Mutating a nanobody against a Planctomycetota GAF domain-containing protein

The target is a GAF domain-containing protein from a Planctomycetota bacterium, and the sequence used may be just one domain of it.

Target sequence: MILQANLPTYHAVEQFVLSTLCEAERLDTGSTPMFAMPLTRSGQVCGLLFEIQGPRRLRKQAVWTPEENRILFYDASGRRYLEARLSQGPGVSELRQRLGASTNAA

Starting nanobody (VHH): QVQLQESGGGLVQAGGSLRLSCAVSGILISLADMYWYRQAPGKQRELVAIILKTGIIVYADSAKGRFTISRDNTKNTVYLQMDNLKPEDTAVYYCNAKLRTDKYWGQGTQVTVSS

A model of the two together, with the target as the first chain:
């Protein structure tokens, strides 16, 4: 399935990813933790891997690649079940700035 | 008691427009993620459009540029404006709400697009 989305900010991307991963599992977005991990290529951030952890060790992931303007969604067995194409989304430079600004705070 | 009631379906010629409504009672749509689905005869139900409680709007590729989802929280109603309709848009259209872990469905409204 292919979706079309306009996600102009980081927060919009995060909200969309969380809601989409939770919807397929009937999980509450308010009580489901989600982690974001940088993806790197040649030592540089090129995207994010999002992962939710639900009950009974449920894990689902989404991969956001800003340069491709898309987000790929994977079910608990690791199969791709959904693609979102972004008509607008944050660029990779914006992602790198955000991660650089927050990485030393932890 | 949660109820979702779709309306606004009917017969329309290709190139025409329809506006579907989904009147919701028993829950606040401002707290729910709202969906439009459709099911053509002999086909599986497919997603058409989403409006998340956060305000984010998403369309299936087949609906982009022709359909517009919106909501009016004061009327507790979700809408689907369908423009430039094609015979392949003929289906029963369903409203669906997700509130936390619960899902609620309407009964559907028939849309028929003649060539």
């Amino acid at each position: 399935m292919i979706l079309q989305a306009n996600l102009p900010t980081y927060h919009a991307v995060e909200q969309f990813v969380l809601s989409t991963l939770c919807e397929a599992e009937r999980l509450d977005t308010g009580s489901t933790p989600m982690f974001a991990m940088p993806l790197t290529r040649s030592g540089q951030v090129c995207g994010l891997l999002f992962e939710i952890q639900g009950p009974r060790r449920l894990r689902k992931q989404a991969v956001w690649t800003p340069e491709e303007n898309r987000i790929l969604f994977y079910d608990a067995s690791g199969r791709r079940y959904l693609e979102a194409r972004l008509s607008q989304g944050p660029g990779v430079s914006e992602l790198r700035q955000r991660l650089g600004a927050s990485t030393n705070a932890a | 008691q949660v109820q979702l009631q779709e309306s606004g379906g009917g017969l329309v010629q290709a190139g025409g427009s329809l506006r579907l409504s989904c009147a919701v009672s028993g829950i606040l749509i401002s707290l729910a993620d709202m969906y439009w689905y459709r099911q053509a005869p002999g086909k599986q139900r497919e997603l058409v459009a989403i409006i998340l409680k956060t305000g984010i709007i998403v369309y299936a590729d087949s609906a982009k540029g022709r359909f517009t989802i919106s909501r009016d929280n004061t009327k507790n109603t979700v809408y689907l404006q369908m423009d430039n309709l094609k015979p392949e848009d003929t289906a029963v259209y369903y409203c669906n709400a997700k509130l936390r872990t619960d899902k609620y469905w309407g009964q559907g409204t028939q849309v028929t697009v003649s060539s």

Residues are numbered sequentially along each chain, not by an antibody scheme. Nothing here is measured: all structures and binding effects are computed predictions.

The starting design sits across three parts of the target. Along the N-terminal strand, the binder's Tyr59 and Asp61 form backbone hydrogen bonds with target Gln4 and Ile2, while its Leu47, Val58 and Lys64 pack alongside. On a neighboring helix, binder Leu52, Thr54 and Ile56 of CDR2 cover the face bearing Ala12, Gln15, Phe16 and Ser19, and Tyr35 of CDR1 rests on target Glu23. CDR3 meets the end of that helix and the following loop, where binder Lys103 and Arg100 form salt bridges with Glu23 and Asp28. Each step mutates the best design so far and is compared with it.

Step 1. Leu52 to Trp, in CDR2, is predicted to impair binding severely. The leucine packs against target Phe16 and Ser19, whereas the tryptophan variant has no reliable docked position. A large, rigid indole probably cannot fit where the smaller aliphatic side chain meets the helix. The starting design stays.

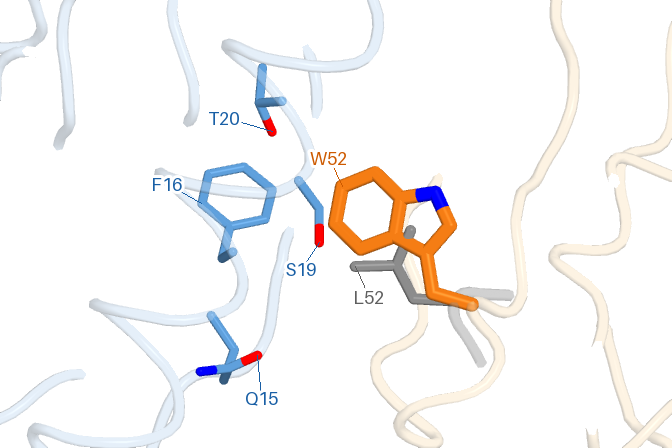
Binder Leu52 to Trp near target Gln15, Phe16, Ser19 and Thr20, with the old side chain in gray, the new one in orange and target residues in blue. Here and below, any dashes link polar atoms that lie close in one sampled model; only those that persist from model to model count as bonds in the text.

Step 2. With Lys98 to Tyr, in CDR3, predicted affinity increases. The lysine packs on target Glu23 and Arg26 and hydrogen bonds to the backbone of Cys22 and Leu27. Tyrosine keeps the packing and the Leu27 bond. Elsewhere, binder Lys103 gains packing on Glu23, Lys53 loses its hydrogen bond to target Thr29, and Ile56 comes away from Gln15 and Phe16. The ring may offer a broader packing surface while removing a positive charge beside Arg26. This becomes the best design so far.

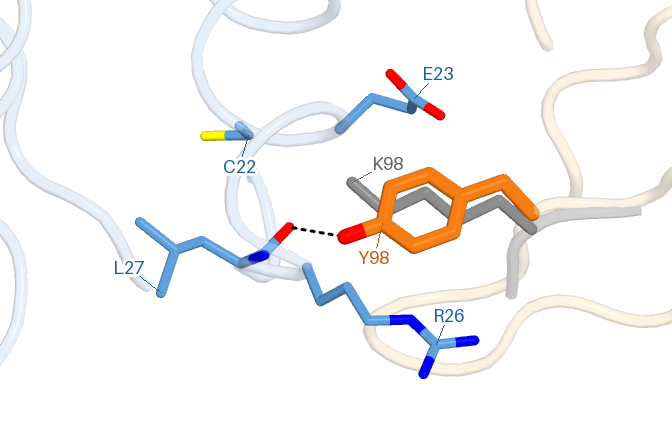
Binder Lys98 to Tyr beside target Cys22, Glu23, Arg26 and Leu27.

Step 3. Tyr59 to Trp in CDR2, together with Thr101 to Asp in CDR3, is expected to hurt a great deal. Tyr59 pairs its backbone with target Gln4, and Thr101 lies against Arg26, Leu27 and Asp28. The double mutant cannot be placed with confidence. An aspartate near Asp28 could be repelled, or the indole could disturb the strand pairing, but the effects cannot be separated. Neither mutation is kept.

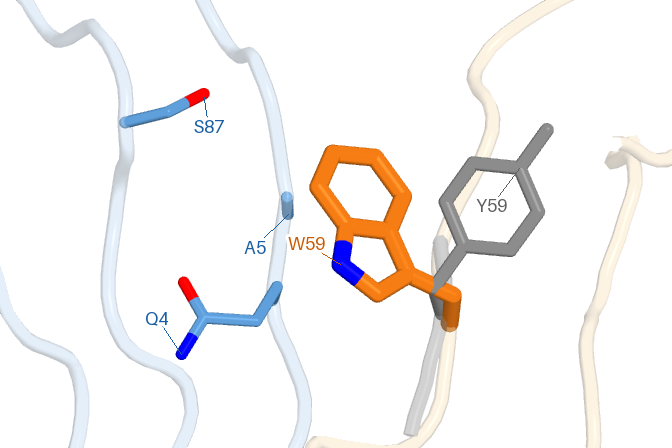
Binder Tyr59 to Trp with target Gln4, Ala5 and Ser87.

Step 4. The variant with Tyr35 to Ile, in CDR1, is predicted to bind much worse. Tyrosine rests on target Glu23, and with isoleucine the modelled complex becomes uncertain. A short, branched, nonpolar side chain probably lacks the reach and polar tip that suit an acidic neighbor. Tyr35 stays.

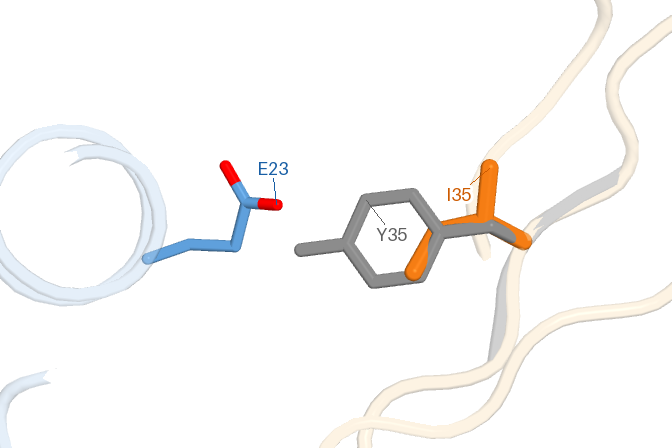
Binder Tyr35 to Ile near target Glu23, with the variant laid onto the earlier design's pose.

Step 5. For Arg100 to Tyr, in CDR3, predicted affinity decreases sharply. Arginine packs on target Asp28 and forms a salt bridge with it, while tyrosine only grazes Leu27 and Asp28. Binder Thr101 also loses its packing on Asp28. A neutral ring seems a poor substitute for a flexible, positive side chain at this acidic spot, and the mutation is dropped.

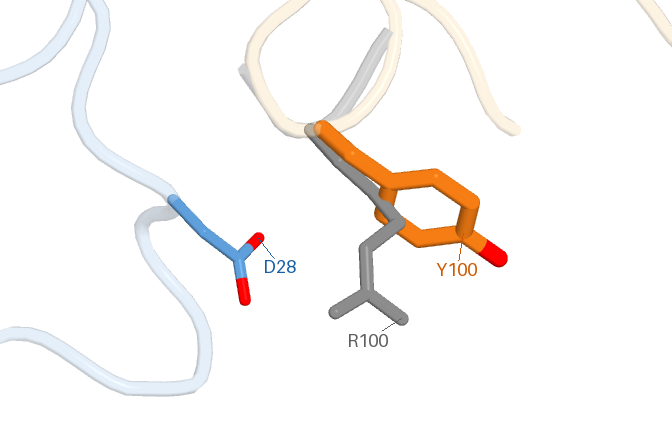
Binder Arg100 to Tyr beside target Asp28.

Step 6. Combining Tyr59 to Leu with Arg100 to Trp is predicted to impair binding greatly. The parent has a backbone bond to target Gln4 and a salt bridge to Asp28 at these positions, but the variant yields no dependable arrangement. Losing the positive charge again is a plausible cause, although the leucine may contribute. Both are discarded.

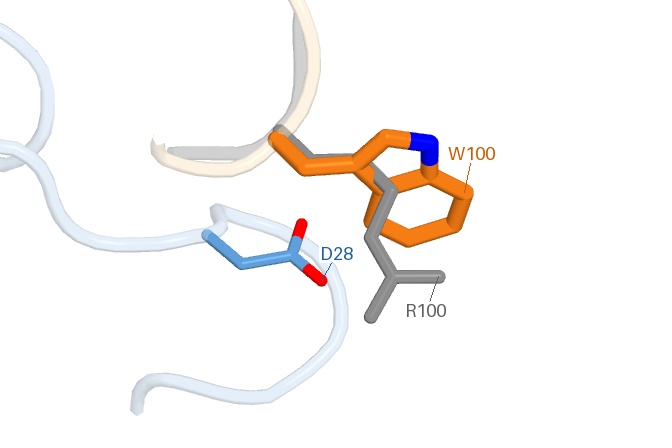
Binder Arg100 to Trp near target Asp28, with the variant laid onto the earlier design's pose.

Step 7. Thr54 to Tyr, in CDR2, is expected to hurt. Threonine packs against Gln15 on the target helix, whereas the larger tyrosine makes only glancing contact. Binder Lys53 recovers its hydrogen bond to Thr29, but Ile56 loses packing it has on target Leu7 in the best design so far. A compact side chain appears to sit better against this part of the helix, so Thr54 remains.

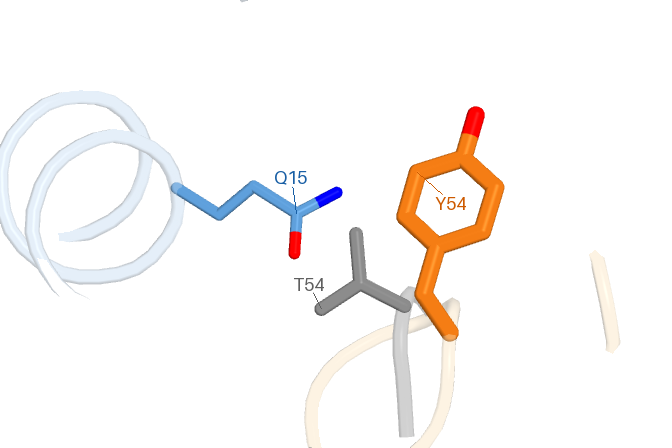
Binder Thr54 to Tyr next to target Gln15.

Step 8. Predicted affinity decreases with Ile57 to Tyr, also in CDR2. Isoleucine only brushes target Ala5 and Asn6, and tyrosine does little more, adding a faint touch on Gln4. The bond from binder Lys53 to Thr29 reappears, so the contacts do not explain the decline. Ile57 is retained.

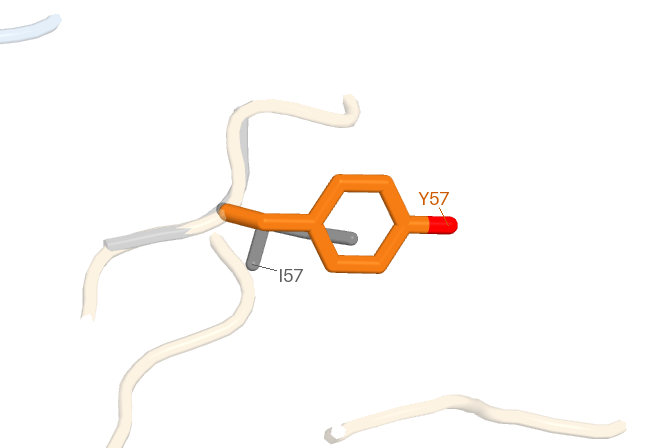
Binder Ile57 to Tyr, with no target residue close enough to be drawn.

Step 9. A design carrying Asp33 to His in CDR1 and Tyr59 to Asp is predicted to bind far worse. Histidine packs on target Ser19, which the original aspartate hardly reaches, and position 59 keeps its backbone bond to Gln4. However, packing is lost between binder Ile56 and target Leu7, Lys64 and Gln4, and Thr101 and Leu27. These scattered losses suggest a loosened interface, though neither mutation can be singled out. The pair is set aside.

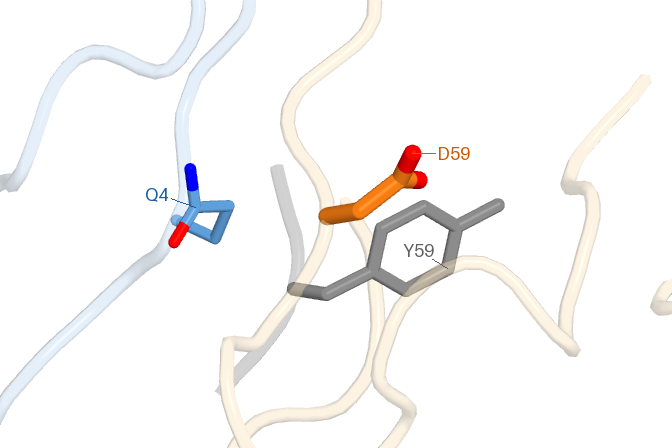
Binder Tyr59 to Asp beside target Gln4.

Step 10. Tyr59 to Val, on its own, is predicted to impair binding. The backbone hydrogen bond to target Gln4 survives, so the contacts give no direct explanation. Tyrosine may help support the binder's own structure along this strand, in a way that valine cannot. Tyr59 is kept.

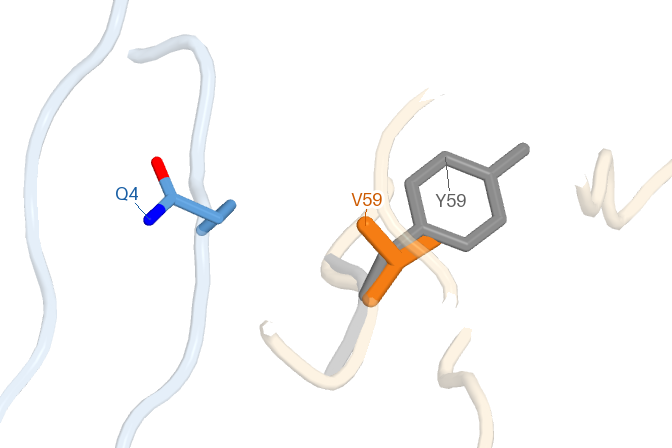
Binder Tyr59 to Val beside target Gln4.

Step 11. Making Tyr35 to Phe and Tyr59 to Lys together is expected to hurt badly. The two tyrosines contact target Glu23 and Gln4 respectively, and without them no convincing complex emerges. Phenylalanine lacks the hydroxyl that may suit Glu23, but position 59 is already sensitive to replacement, so the role of that hydroxyl remains unresolved. Neither change goes forward.

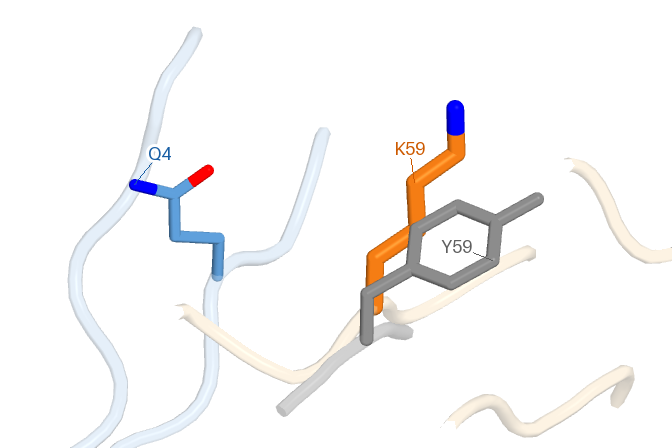
Binder Tyr59 to Lys near target Gln4.

Step 12. With Lys53 to Ser and Tyr59 to Phe, both in CDR2, predicted affinity decreases steeply. Lys53 lightly touches target Thr29 in the best design so far, and the shorter serine has no consistent contact. Phe59 preserves the backbone bond to Gln4. These modest differences do not account for so large a drop or show which mutation causes it. Both are rejected.

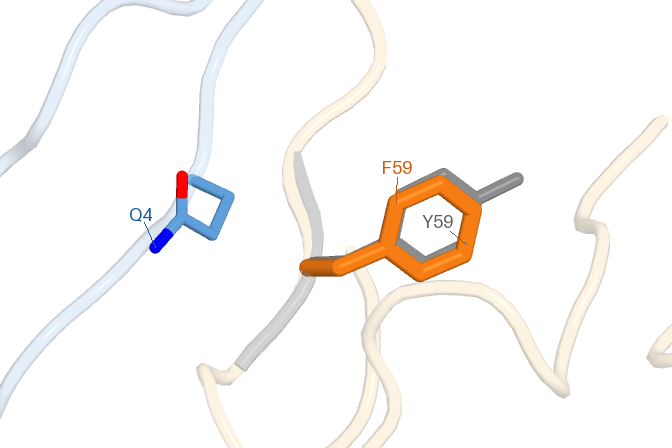
Binder Tyr59 to Phe beside target Gln4.

Step 13. Leu52 to Gln plus Tyr98 to Gln is predicted to impair binding heavily. Leu52 covers target Phe16 and Ser19, while Tyr98 packs on Glu23 and Arg26 and bonds to the Leu27 backbone. The variant has no trustworthy pose. Flexible polar amides probably replace these packing surfaces poorly, though the share of each is unknown. The best design so far is unchanged.

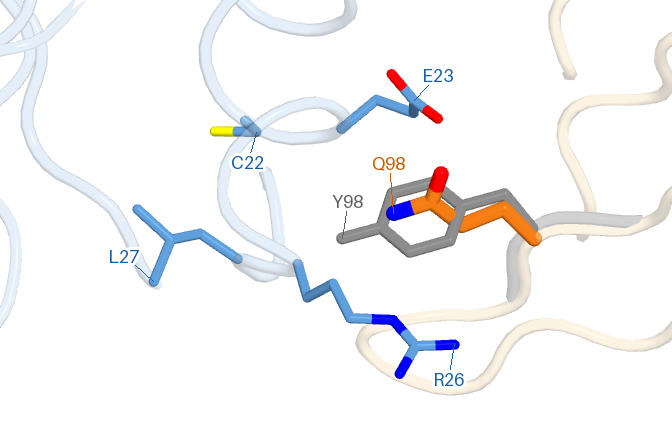
Binder Tyr98 to Gln near target Cys22, Glu23, Arg26 and Leu27, with the variant laid onto the earlier design's pose.

Step 14. The Tyr98 to Trp variant is predicted to bind much worse. Tyrosine fits against target Glu23 and Arg26 while bonding to the Leu27 backbone, but tryptophan leaves the docking uncertain. Aromatic character alone is apparently insufficient: the indole is wider and carries its hydrogen bond donor in a different place. Tyr98 stays.

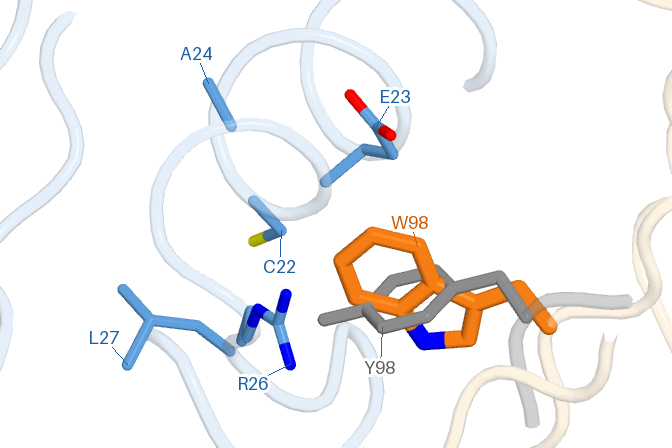
Binder Tyr98 to Trp among target Cys22, Glu23, Ala24, Arg26 and Leu27.

Step 15. Arg100 to Asn is expected to hurt substantially. The salt bridge and packing with target Asp28 give way to marginal contact with Leu27 and Asp28. Since a small polar residue fails here as the aromatic ones do, arginine's charge and reach are the likely missing features. The mutation is not kept.

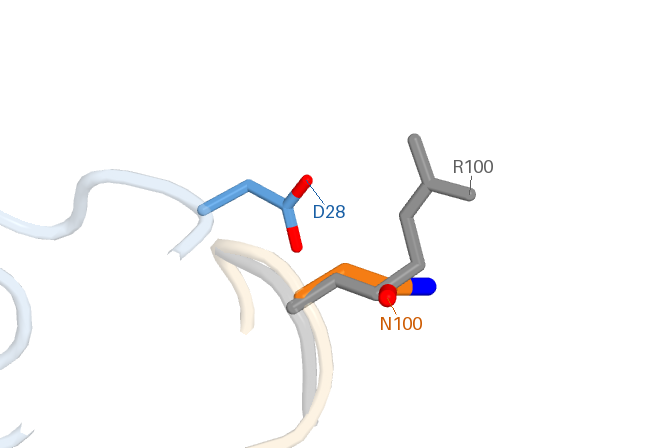
Binder Arg100 to Asn beside target Asp28.

Step 16. Leu52 to Trp, now in the design containing Tyr98, is predicted to impair binding severely. As in step 1, leucine's packing on target Phe16 and Ser19 is exchanged for a complex that cannot be modelled confidently. The apparent size limit holds with either residue at position 98, and Leu52 remains.

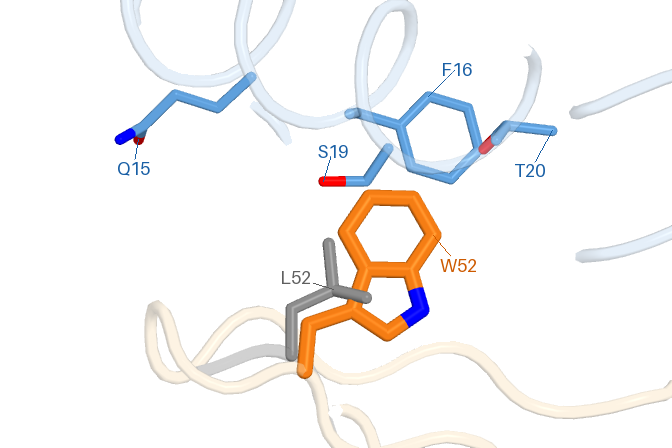
Binder Leu52 to Trp near target Gln15, Phe16, Ser19 and Thr20.

Step 17. Tyr35 to Arg with Thr101 to Ile is predicted to improve binding. Arg35 packs on target Glu23 as tyrosine does, and Ile101 retains threonine's contacts with Arg26, Leu27 and Asp28. Binder Tyr98 gains a hydrogen bond to the Cys22 backbone and Lys53 regains its bond to Thr29, while Ile56 leaves Leu7. Arginine's long, positive side chain may complement Glu23, although no salt bridge between them is modelled, and isoleucine may give the loop more nonpolar surface to pack on. Credit belongs only to the pair, which is carried forward in the new best design so far.

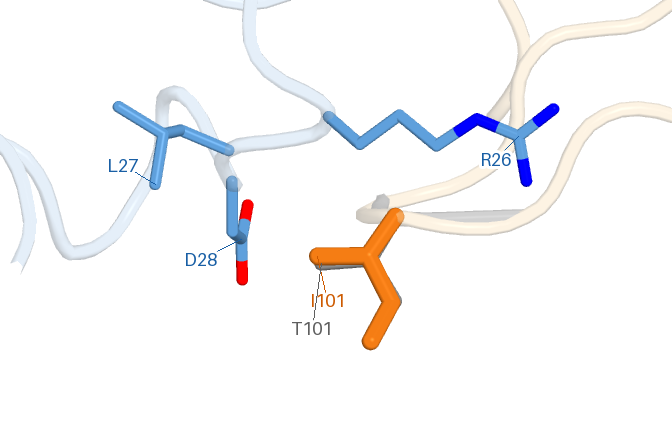
Binder Thr101 to Ile against target Arg26, Leu27 and Asp28.

Step 18. For Val58 to Pro, in CDR2, predicted affinity decreases drastically. Valine packs on target Leu3, Ala5 and Phe16, spanning the strand and the helix, while the proline variant has no credible pose. Proline lacks a backbone NH and restricts the chain's shape, so it probably distorts the segment next to the bond between binder Tyr59 and target Gln4. Val58 is retained.

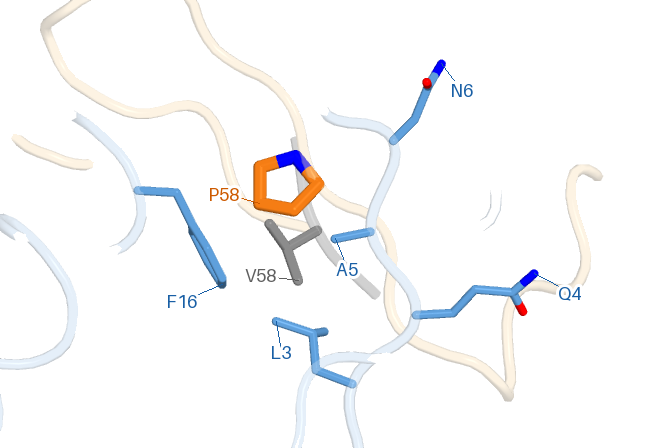
Binder Val58 to Pro near target Leu3, Gln4, Ala5, Asn6 and Phe16.

Step 19. Tyr98 to Thr is expected to hurt greatly. Tyrosine bonds to the backbone of target Cys22 and Leu27 and packs on Glu23 and Arg26, whereas threonine holds no lasting contact and is probably too short. Binder Lys103 is no longer close to the like charge of Arg26, but any relief fails to compensate. The mutation is dropped.

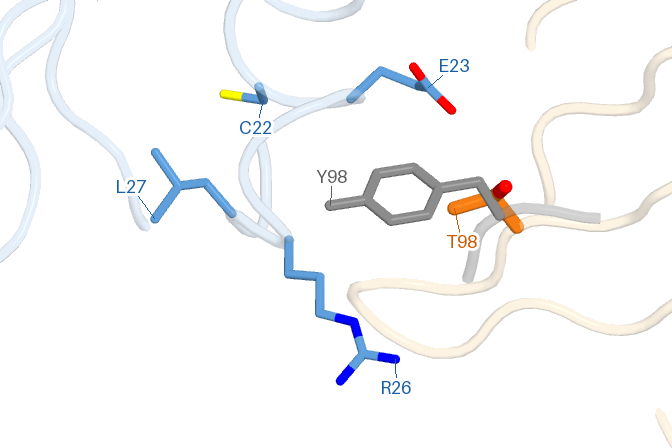
Binder Tyr98 to Thr near target Cys22, Glu23, Arg26 and Leu27.

The best design overall comes from step 17 and carries Tyr35 to Arg, Lys98 to Tyr and Thr101 to Ile. It is predicted to bind far better than the start, and its interface is modelled with confidence.

Final sequence: QVQLQESGGGLVQAGGSLRLSCAVSGILISLADMRWYRQAPGKQRELVAIILKTGIIVYADSAKGRFTISRDNTKNTVYLQMDNLKPEDTAVYYCNAYLRIDKYWGQGTQVTVSS

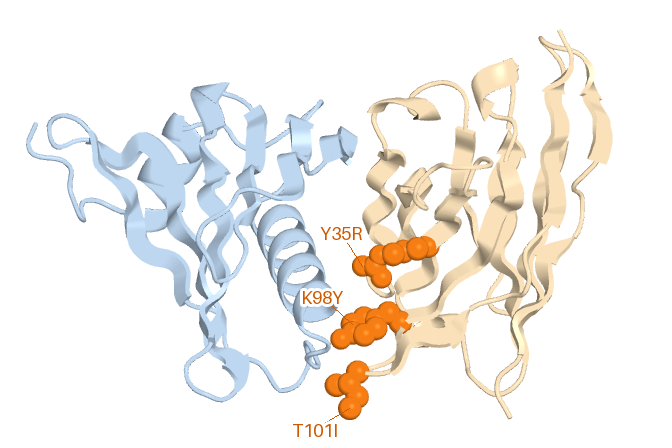
The whole final complex, with the target in pale blue, the binder in pale orange and the side chains that differ from the start as orange spheres.

Along the target's N-terminal strand, the predictions favor intact backbone pairing from binder Tyr59 and Asp61, with aliphatic Leu47 and Val58 covering the nonpolar residues nearby. Proline at 58 is best avoided. Every variant lacking Tyr59 fares worse, although only valine is tested alone, and Ile57 is preferred to tyrosine despite its minimal contact.

On the helix, the predictions favor modest side chains: binder Leu52 against target Phe16 and Ser19, and Thr54 against Gln15, with Ile56 packing beside them. Large rings at 52 or 54 are expected to hurt. Facing target Glu23, binder position 35 appears to need a long side chain with a polar or positive tip.

At the helix end and loop, the predictions favor binder Tyr98, which both packs and reaches the target backbone, over lysine, tryptophan or threonine. Ile101 is favored as a pair with Arg35. Arginine is preferred to every neutral residue tried at 100, opposite target Asp28, even though the final model shows packing there without the earlier salt bridge. Overall, this target appears to want a paired strand, compact packing on its helix, a tyrosine at the helix end and positive side chains near its acidic residues.